Binder recognition of an HTH hxlR-type domain-containing protein

A tyrosine on one of the target's helices offered both an aromatic face for packing and a hydroxyl for hydrogen bonding. The target, an HTH hxlR-type domain-containing protein, also presented several arginines, a glutamate and a loop bearing aliphatic side chains.

Target sequence: MPVRINLPDACGLGLALSVIGGRWKAVILWELHERPLRFGELRRRLQGISEKVLYEQLREMGRDGVVRREVFEEAVLRVEYSLTPAGTALNDAAHVLAQWGLVHARREGLPVAAE

Starting minibinder, 70 residues: GKKYTSKEIGDALMKKFPERFKDYKSIEDYAKNFDSMGDAVFIALDMLIAEGKIDEKNAEKELKEILAEQ

Here is the predicted structure of the unmutated complex.
């Protein structure tokens, strides 16, 4: 019987990947890590993402507890997105993994995914 | 001051900036991408500011002027 290739039940890597496994979520974490951003600012940084997809990604990340949406009561409605403490910690971990990925791509001559 | 519904604001933005909304038949069609008309209007306004079509520093004044044109 060959070894079954399954992650252990409590595998932290699998749990983390379930949160950031979307196409854009790791990039969103990175763009939000330094300061809160408005939706339009974030979209400008994520060239190629549609408004609908970005809204859906942010909603999902809010439900996963890694992004916070704050509404400001001003004459012109203002909403900002930022990382929670859990989102910040996840971003730090994702950055380490991303650095390995960049070195790997260089070694193998692989294209780097479009930003 | 007069209060406007999210739909009224969205209709006015669509009329003022038709190229921005060229792929949508109505503000309701645009709003299908979001959880509510309120979110749709908020996103639309924020995108217009980011695109430079509404000046962030004067956004309230510009919005009031757009609504008054209706």
């Amino acid at each position: 019987m060959p070894v079954r290739i399954n992650l252990p039940d409590a595998c932290g890597l699998g749990l983390a990947l379930s949160v950031i496994g979307g196409r854009w979520k790791a990039v969103i974490l990175w763009e939000l890590h330094e300061r809160p951003l408005r939706f339009g600012e974030l979209r400008r940084r994520l060239q190629g993402i549609s408004e609908k997809v970005l809204y859906e990604q942010l909603r999902e990340m809010g439900r996963d507890g890694v992004v916070r949406r704050e509404v400001f009561e001003e004459a012109v409605l203002r909403v900002e997105y930022s990382l929670t403490p859990a989102g910040t910690a996840l971003n730090d971990a994702a950055h380490v993994l991303a650095q390995w990925g960049l070195v790997h791509a260089r070694r193998e001559g692989l294209p780097v995914a479009a930003e | 001051g007069k209060k406007y519904t999210s739909k009224e604001i969205g209709d006015a933005l669509m009329k003022k900036f038709p190229e921005r909304f060229k792929d949508y038949k109505s503000i309701e069609d645009y709003a299908k991408n979001f959880d509510s008309m309120g979110d749709a209007v908020f996103i639309a306004l924020d995108m217009l500011i980011a695109e430079g079509k509404i000046d962030e520093k004067n956004a309230e004044k510009e919005l009031k002027e757009i609504l008054a044109e209706q």

In the starting model that tyrosine, target Tyr55, met the binder's third helix and the loop preceding it. Each design was made from the best design so far and compared with it. All structures and outcomes described here were predicted by computation, and none was checked by experiment.

1. The change D39T replaced binder Asp39 in helix 3, which lay against target Tyr55, hydrogen-bonded to it and formed a salt bridge with target Arg69. The design ranked about the same, and Asp39 stayed. Thr39 kept the packing but neither polar contact, and binder Asp35 lost its backbone hydrogen bond to the tyrosine. A compact side chain resting on the ring apparently sufficed here.

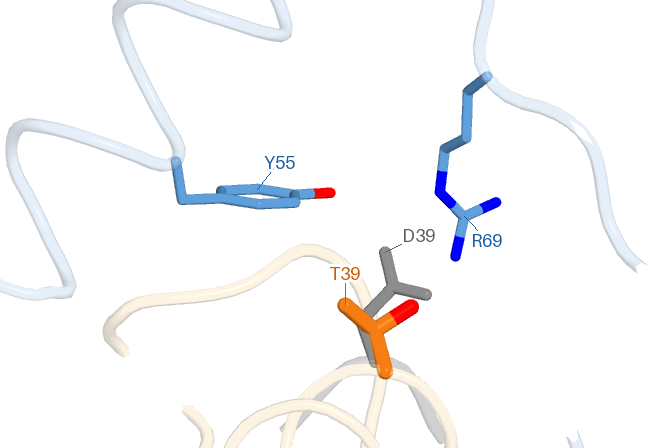
D39T beside target Tyr55 and Arg69, with the old side chain in gray, the new one in orange and target residues in blue. Dashes in these pictures mark polar contacts in a single prediction; the text follows the consensus of the predictions, so the two can differ.

2. Binder Ala50, farther along helix 3, touched target Gly40 and was lengthened by A50M. The ranking hardly moved, so the change was left behind. Met50 reached target Glu41 as well, but a flexible nonpolar chain against a charged residue probably had little to offer.

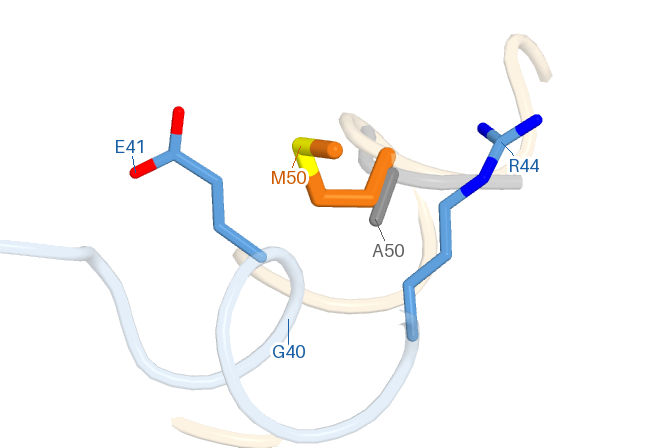
A50M with target Gly40, Glu41 and Arg44.

3. F42T and L45Y were made together in helix 3, where binder Phe42 lay across target Leu77, Arg78 and Val79, and binder Leu45 only grazed target Val76. The modelled interface improved, and both changes were carried forward. Thr42 retained contact with Val79, while Tyr45 took over Leu77. Elsewhere, binder Ala50 gained a backbone hydrogen bond to target Arg44, binder Glu60 bonded to the backbone of target Val76, and binder Leu63 settled against that valine. Moving the aromatic bulk one helical turn may have seated the target loop better, though neither change could be credited alone.

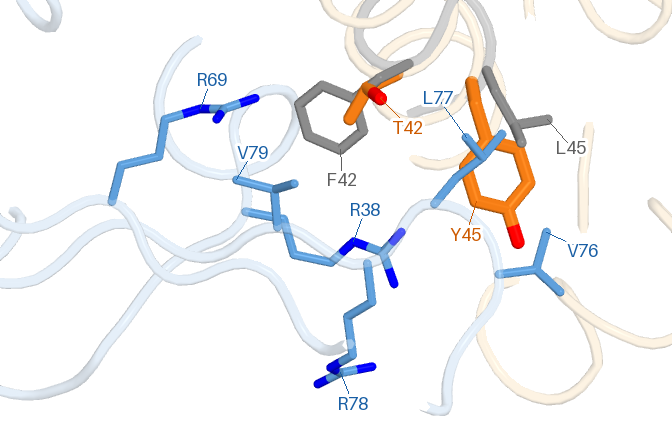
F42T and L45Y with target Arg38, Arg69, Val76, Leu77, Arg78 and Val79.

4. The pair F34W and D39M altered binder residues that both touched target Tyr55: Phe34 in the loop before helix 3, and Asp39, which also paired with target Arg69. This design ranked lower and was set aside. Trp34 spread over target Phe39, Glu51 and Tyr55, and Met39 touched target Tyr55, Arg69 and Val79 without polar bonds. Binder Tyr45 shifted from target Leu77 to Val76, and binder Glu60 lost its bond to the target backbone. The combined bulk may have displaced neighboring contacts.

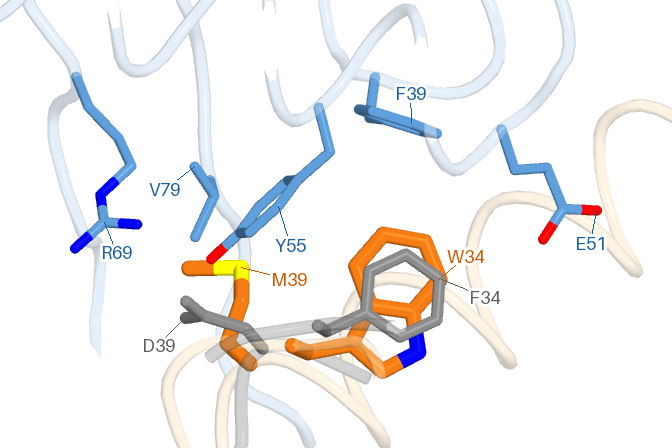
F34W and D39M with target Phe39, Glu51, Tyr55, Arg69 and Val79.

5. Binder Asp46 in helix 3 sat against target Arg38 and Phe39, forming a salt bridge with the former and a hydrogen bond to the backbone of the latter. D46L made it a leucine. The predicted loss was large, and the change was dropped. The variant could not be placed reliably on the target, so its contacts were unknown. Leucine resembles aspartate in shape, but presumably could not make up for the missing charge and hydrogen bond.

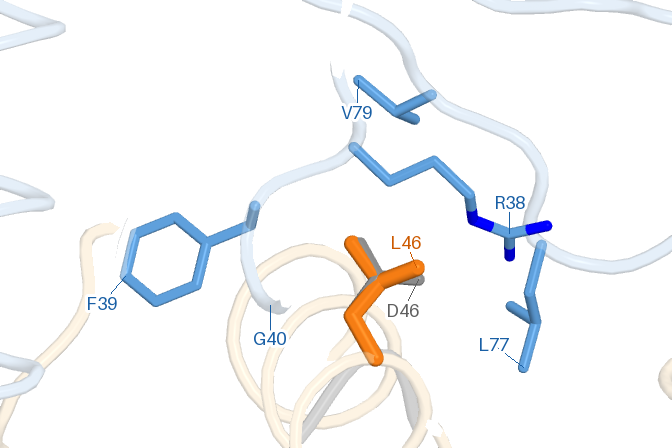
D46L, laid onto the earlier design's pose, with target Arg38, Phe39, Gly40, Leu77 and Val79.

6. D46L was next combined with M47E. Besides the aspartate at target Arg38 and Phe39, this replaced its helix neighbor, binder Met47, which touched target Phe39, Arg43 and Glu51. The calculation strongly disfavored the pair, and neither change was kept. Again no dependable binding geometry emerged. An acid one position along apparently could not stand in for Asp46, although the effect of Glu47 itself was not isolated.

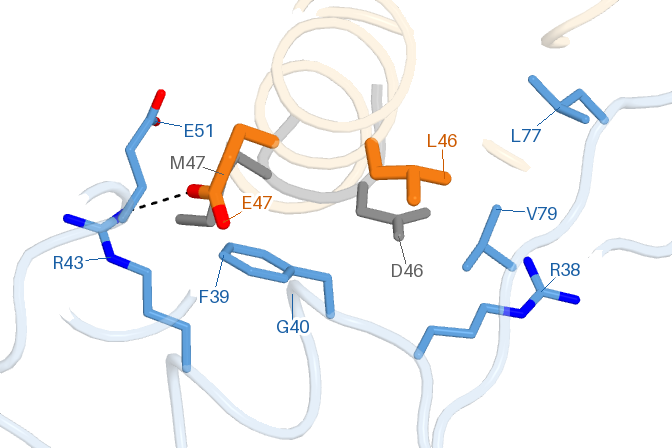
D46L and M47E with target Arg38, Phe39, Gly40, Arg43, Glu51, Leu77 and Val79.

7. D35E lengthened binder Asp35 in the loop before helix 3. The aspartate touched target Tyr55 and Arg59, with hydrogen bonds to the tyrosine and a salt bridge to the arginine. The result was a predicted gain, and this became the best design so far. Glu35 kept the packing, the salt bridge and the backbone hydrogen bond, but gave up the other bond to Tyr55. No new contact explained the gain; perhaps the longer chain reached the arginine with less strain.

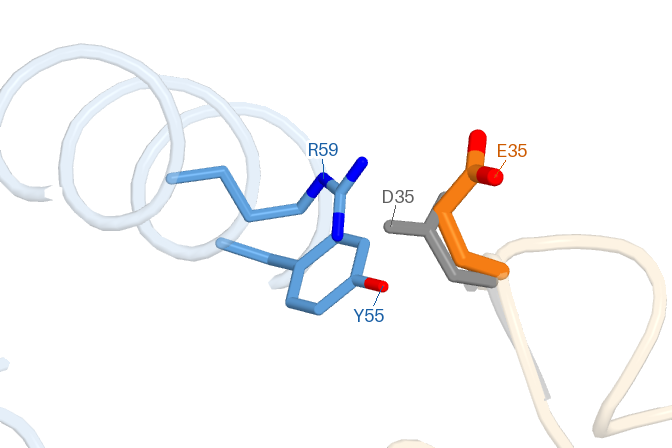
D35E with target Tyr55 and Arg59.

8. Binder Lys53, in the loop after helix 3, had no lasting contact with the target when K53V replaced it. The modelled interaction got weaker, and lysine was retained. Val53 made no stable contact either, so the interface offered no explanation. A branched, nonpolar residue may have suited the binder's own loop less well.

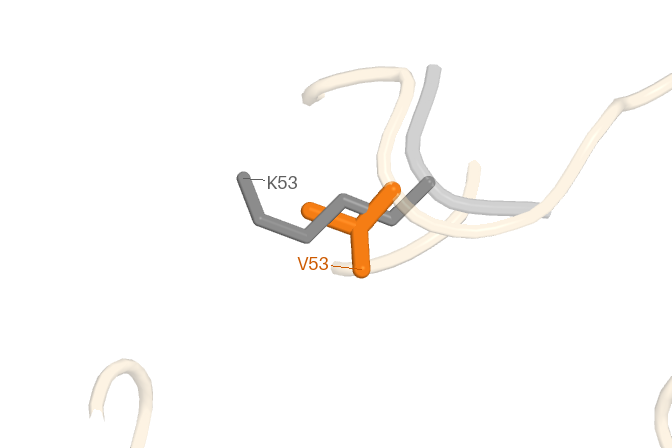
K53V, with no target residue near enough to be drawn.

9. With D46I, isoleucine replaced the binder aspartate that engaged target Arg38 and the backbone of target Phe39. The design ranked far lower and was discarded. Ile46 touched target Val79 instead. Binder Glu56 picked up a salt bridge to Arg38, but binder Glu35 and Ile43 stopped packing against target Tyr55, and binder Thr42 left Val79. Taken with the leucine result, this suggested that the polar bonds of Asp46 held helix 3 in register.

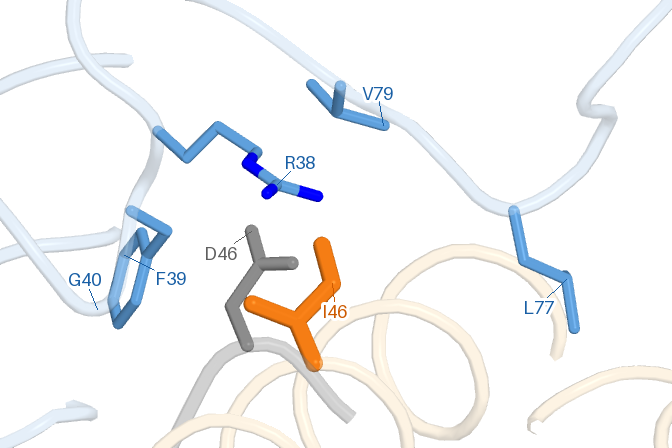
D46I with target Arg38, Phe39, Gly40, Leu77 and Val79.

10. D39E added a methylene to binder Asp39, the partner of target Tyr55 and Arg69. The modelled interface deteriorated, and aspartate remained. Glu39 still touched the tyrosine and hydrogen-bonded to it, but lacked the salt bridge. Since threonine had lost that bridge without penalty in the starting design, the likelier difficulty was fitting a longer side chain.

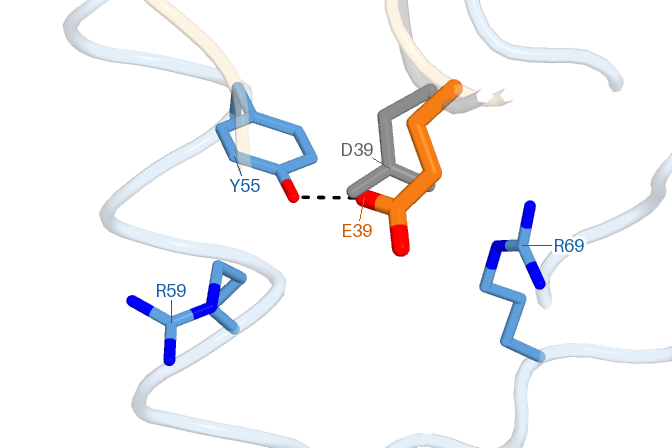
D39E with target Tyr55, Arg59 and Arg69.

11. The same binder side chain, in contact with target Tyr55 and Arg69, was removed altogether by D39G. A large predicted loss followed, and the change was rejected. Gly39 had no persistent target contact, and binder Glu60 lost its hydrogen bond to the backbone of target Val76. Unlike threonine, glycine left nothing against the tyrosine, and its flexibility may also have loosened helix 3.

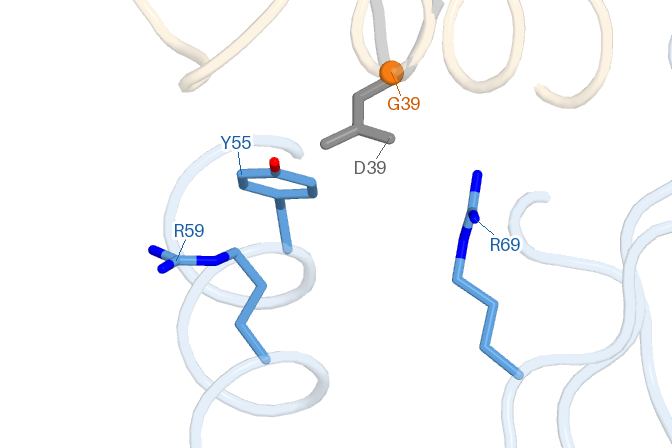
D39G with target Tyr55, Arg59 and Arg69.

12. F34N exchanged the ring of binder Phe34, which leaned on target Tyr55, for a small amide. The modelled interaction got much weaker, so Phe34 stayed. Asn34 still touched the tyrosine, but binder Glu35 no longer packed against it. The phenyl ring probably gave nonpolar cover and support for the loop that asparagine could not supply.

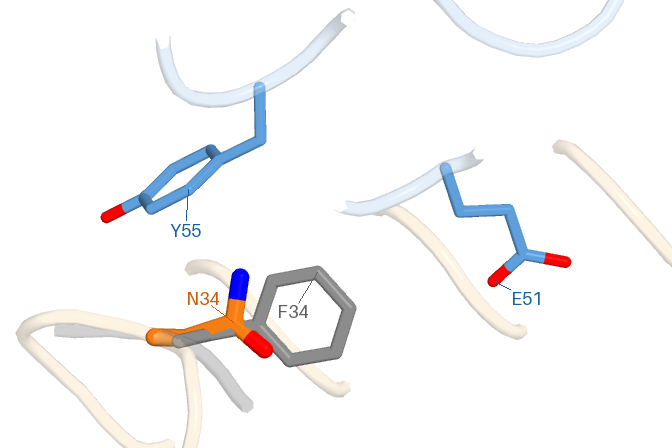
F34N with target Glu51 and Tyr55.

13. In helix 4, E60D shortened binder Glu60, which touched target Ala75 and Val76 and hydrogen-bonded to the valine's backbone. The calculation favored this design, making it the best so far. Asp60 kept the hydrogen bond and the Ala75 contact while giving up packing on Val76. The contacts alone did not account for the gain, but a shorter chain may have sacrificed less freedom to form the same bond.

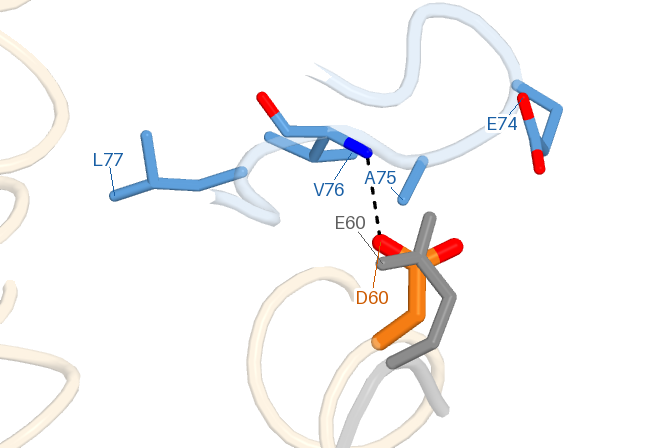
E60D with target Glu74, Ala75, Val76 and Leu77.

14. I43L and A50P both fell in helix 3, where binder Ile43 contacted target Phe39 and Tyr55, and binder Ala50 met target Gly40. The modelled interface deteriorated sharply, and the pair was abandoned. Leu43 kept the same partners, and Pro50 added target Arg44. Some packing appeared elsewhere, but binder Asp46 lost its packing and hydrogen bond with target Phe39, and binder Lys64 left target Val76. Proline may have distorted the helix, or leucine shifted its seating; the design did not separate these possibilities.

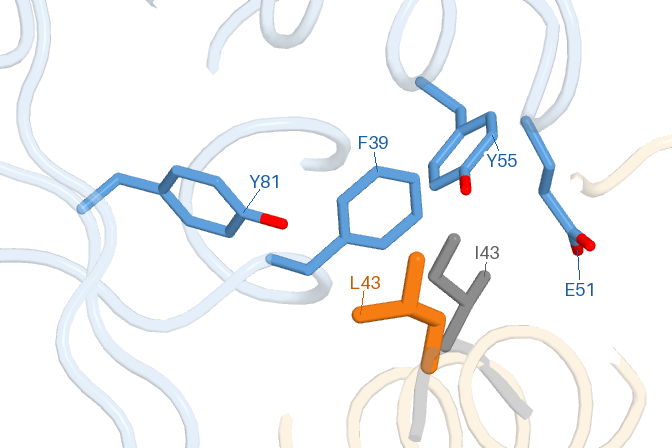
I43L with target Phe39, Glu51, Tyr55 and Tyr81.

15. Binder Arg20, a loop residue salt-bridged to target Glu51, became lysine through R20K. The calculation showed no clear preference, and arginine was kept. Lys20 formed the same bridge, suggesting that either positive group could serve.

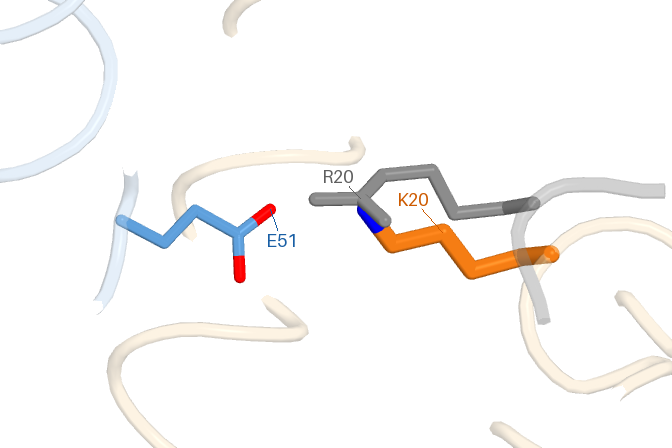
R20K with target Glu51.

16. M47N put a short polar residue in place of binder Met47, which lay against target Phe39, Arg43 and Glu51. The design ranked about level with the best so far and was not adopted. Asn47 hydrogen-bonded to target Glu51, and binder Ile43 now touched that glutamate. These contacts may have offset the lost methionine packing.

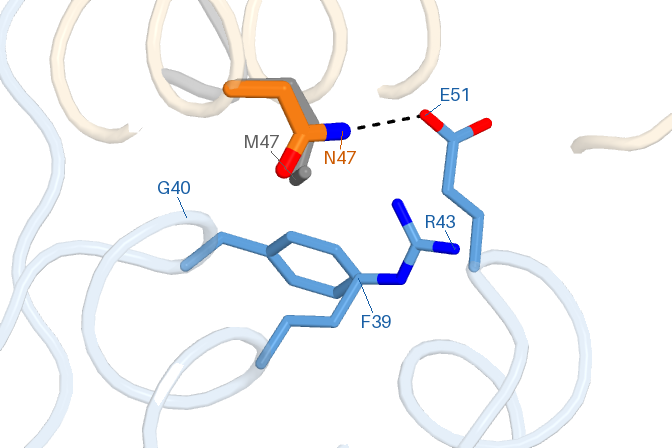
M47N with target Phe39, Gly40, Arg43 and Glu51.

17. R20K and M47F together replaced the binder arginine paired with target Glu51 and the methionine touching target Phe39, Arg43 and Glu51. The ranking was essentially unchanged, and neither was carried forward. Lys20 kept the salt bridge, Phe47 only brushed target Gly40, Arg43 and Glu51, and binder Ile43 again reached the glutamate. Close packing at binder position 47 thus seemed dispensable.

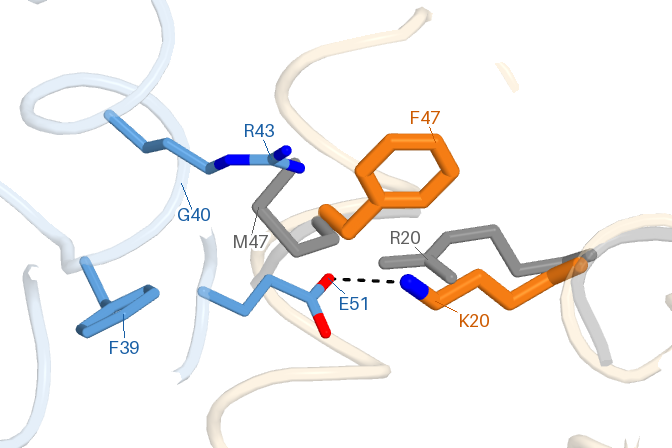
R20K and M47F with target Phe39, Gly40, Arg43 and Glu51.

The best design overall was design 13, carrying D35E, F42T, L45Y and E60D. It ranked far higher than the start, and its interface was predicted with confidence.

Final sequence: GKKYTSKEIGDALMKKFPERFKDYKSIEDYAKNFESMGDAVTIAYDMLIAEGKIDEKNADKELKEILAEQ

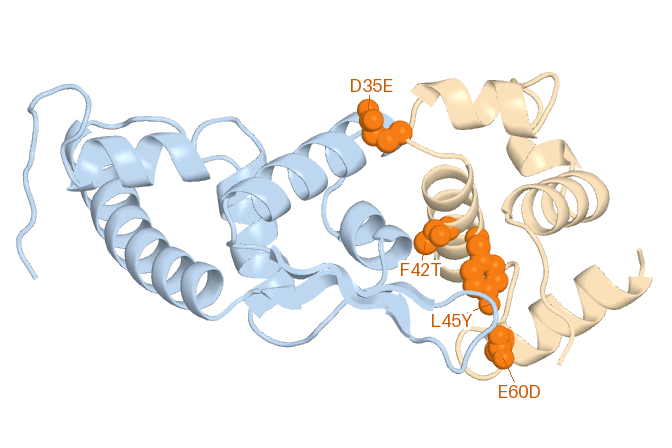
The whole final complex, with the target in pale blue, the binder in pale orange and side chains that differ from the start as orange spheres.

Against this target, the predictions favored a binder with Asp46 engaging target Arg38 and the backbone of target Phe39. Around target Tyr55 they favored an aromatic ring at binder position 34, a glutamate at 35 reaching target Arg59, and a compact side chain at 39, with aspartate retained and threonine tolerated. Binder Ile43 packed there too, but was never changed alone. Along target Ala75 to Val79, they preferred binder Thr42 and Tyr45 as a pair, and the short Asp60 bonded to the target backbone. Binder position 20 accepted either arginine or lysine, 47 accepted varied side chains, and 50 tolerated methionine.

The calculation disfavored branched nonpolar residues at binder position 46, glycine or glutamate at 39, asparagine at 34 and valine at 53, as well as the pairs F34W with D39M and I43L with A50P. On the whole, the predictions favored side chains of fitting length and polarity over those that simply touched more of the target.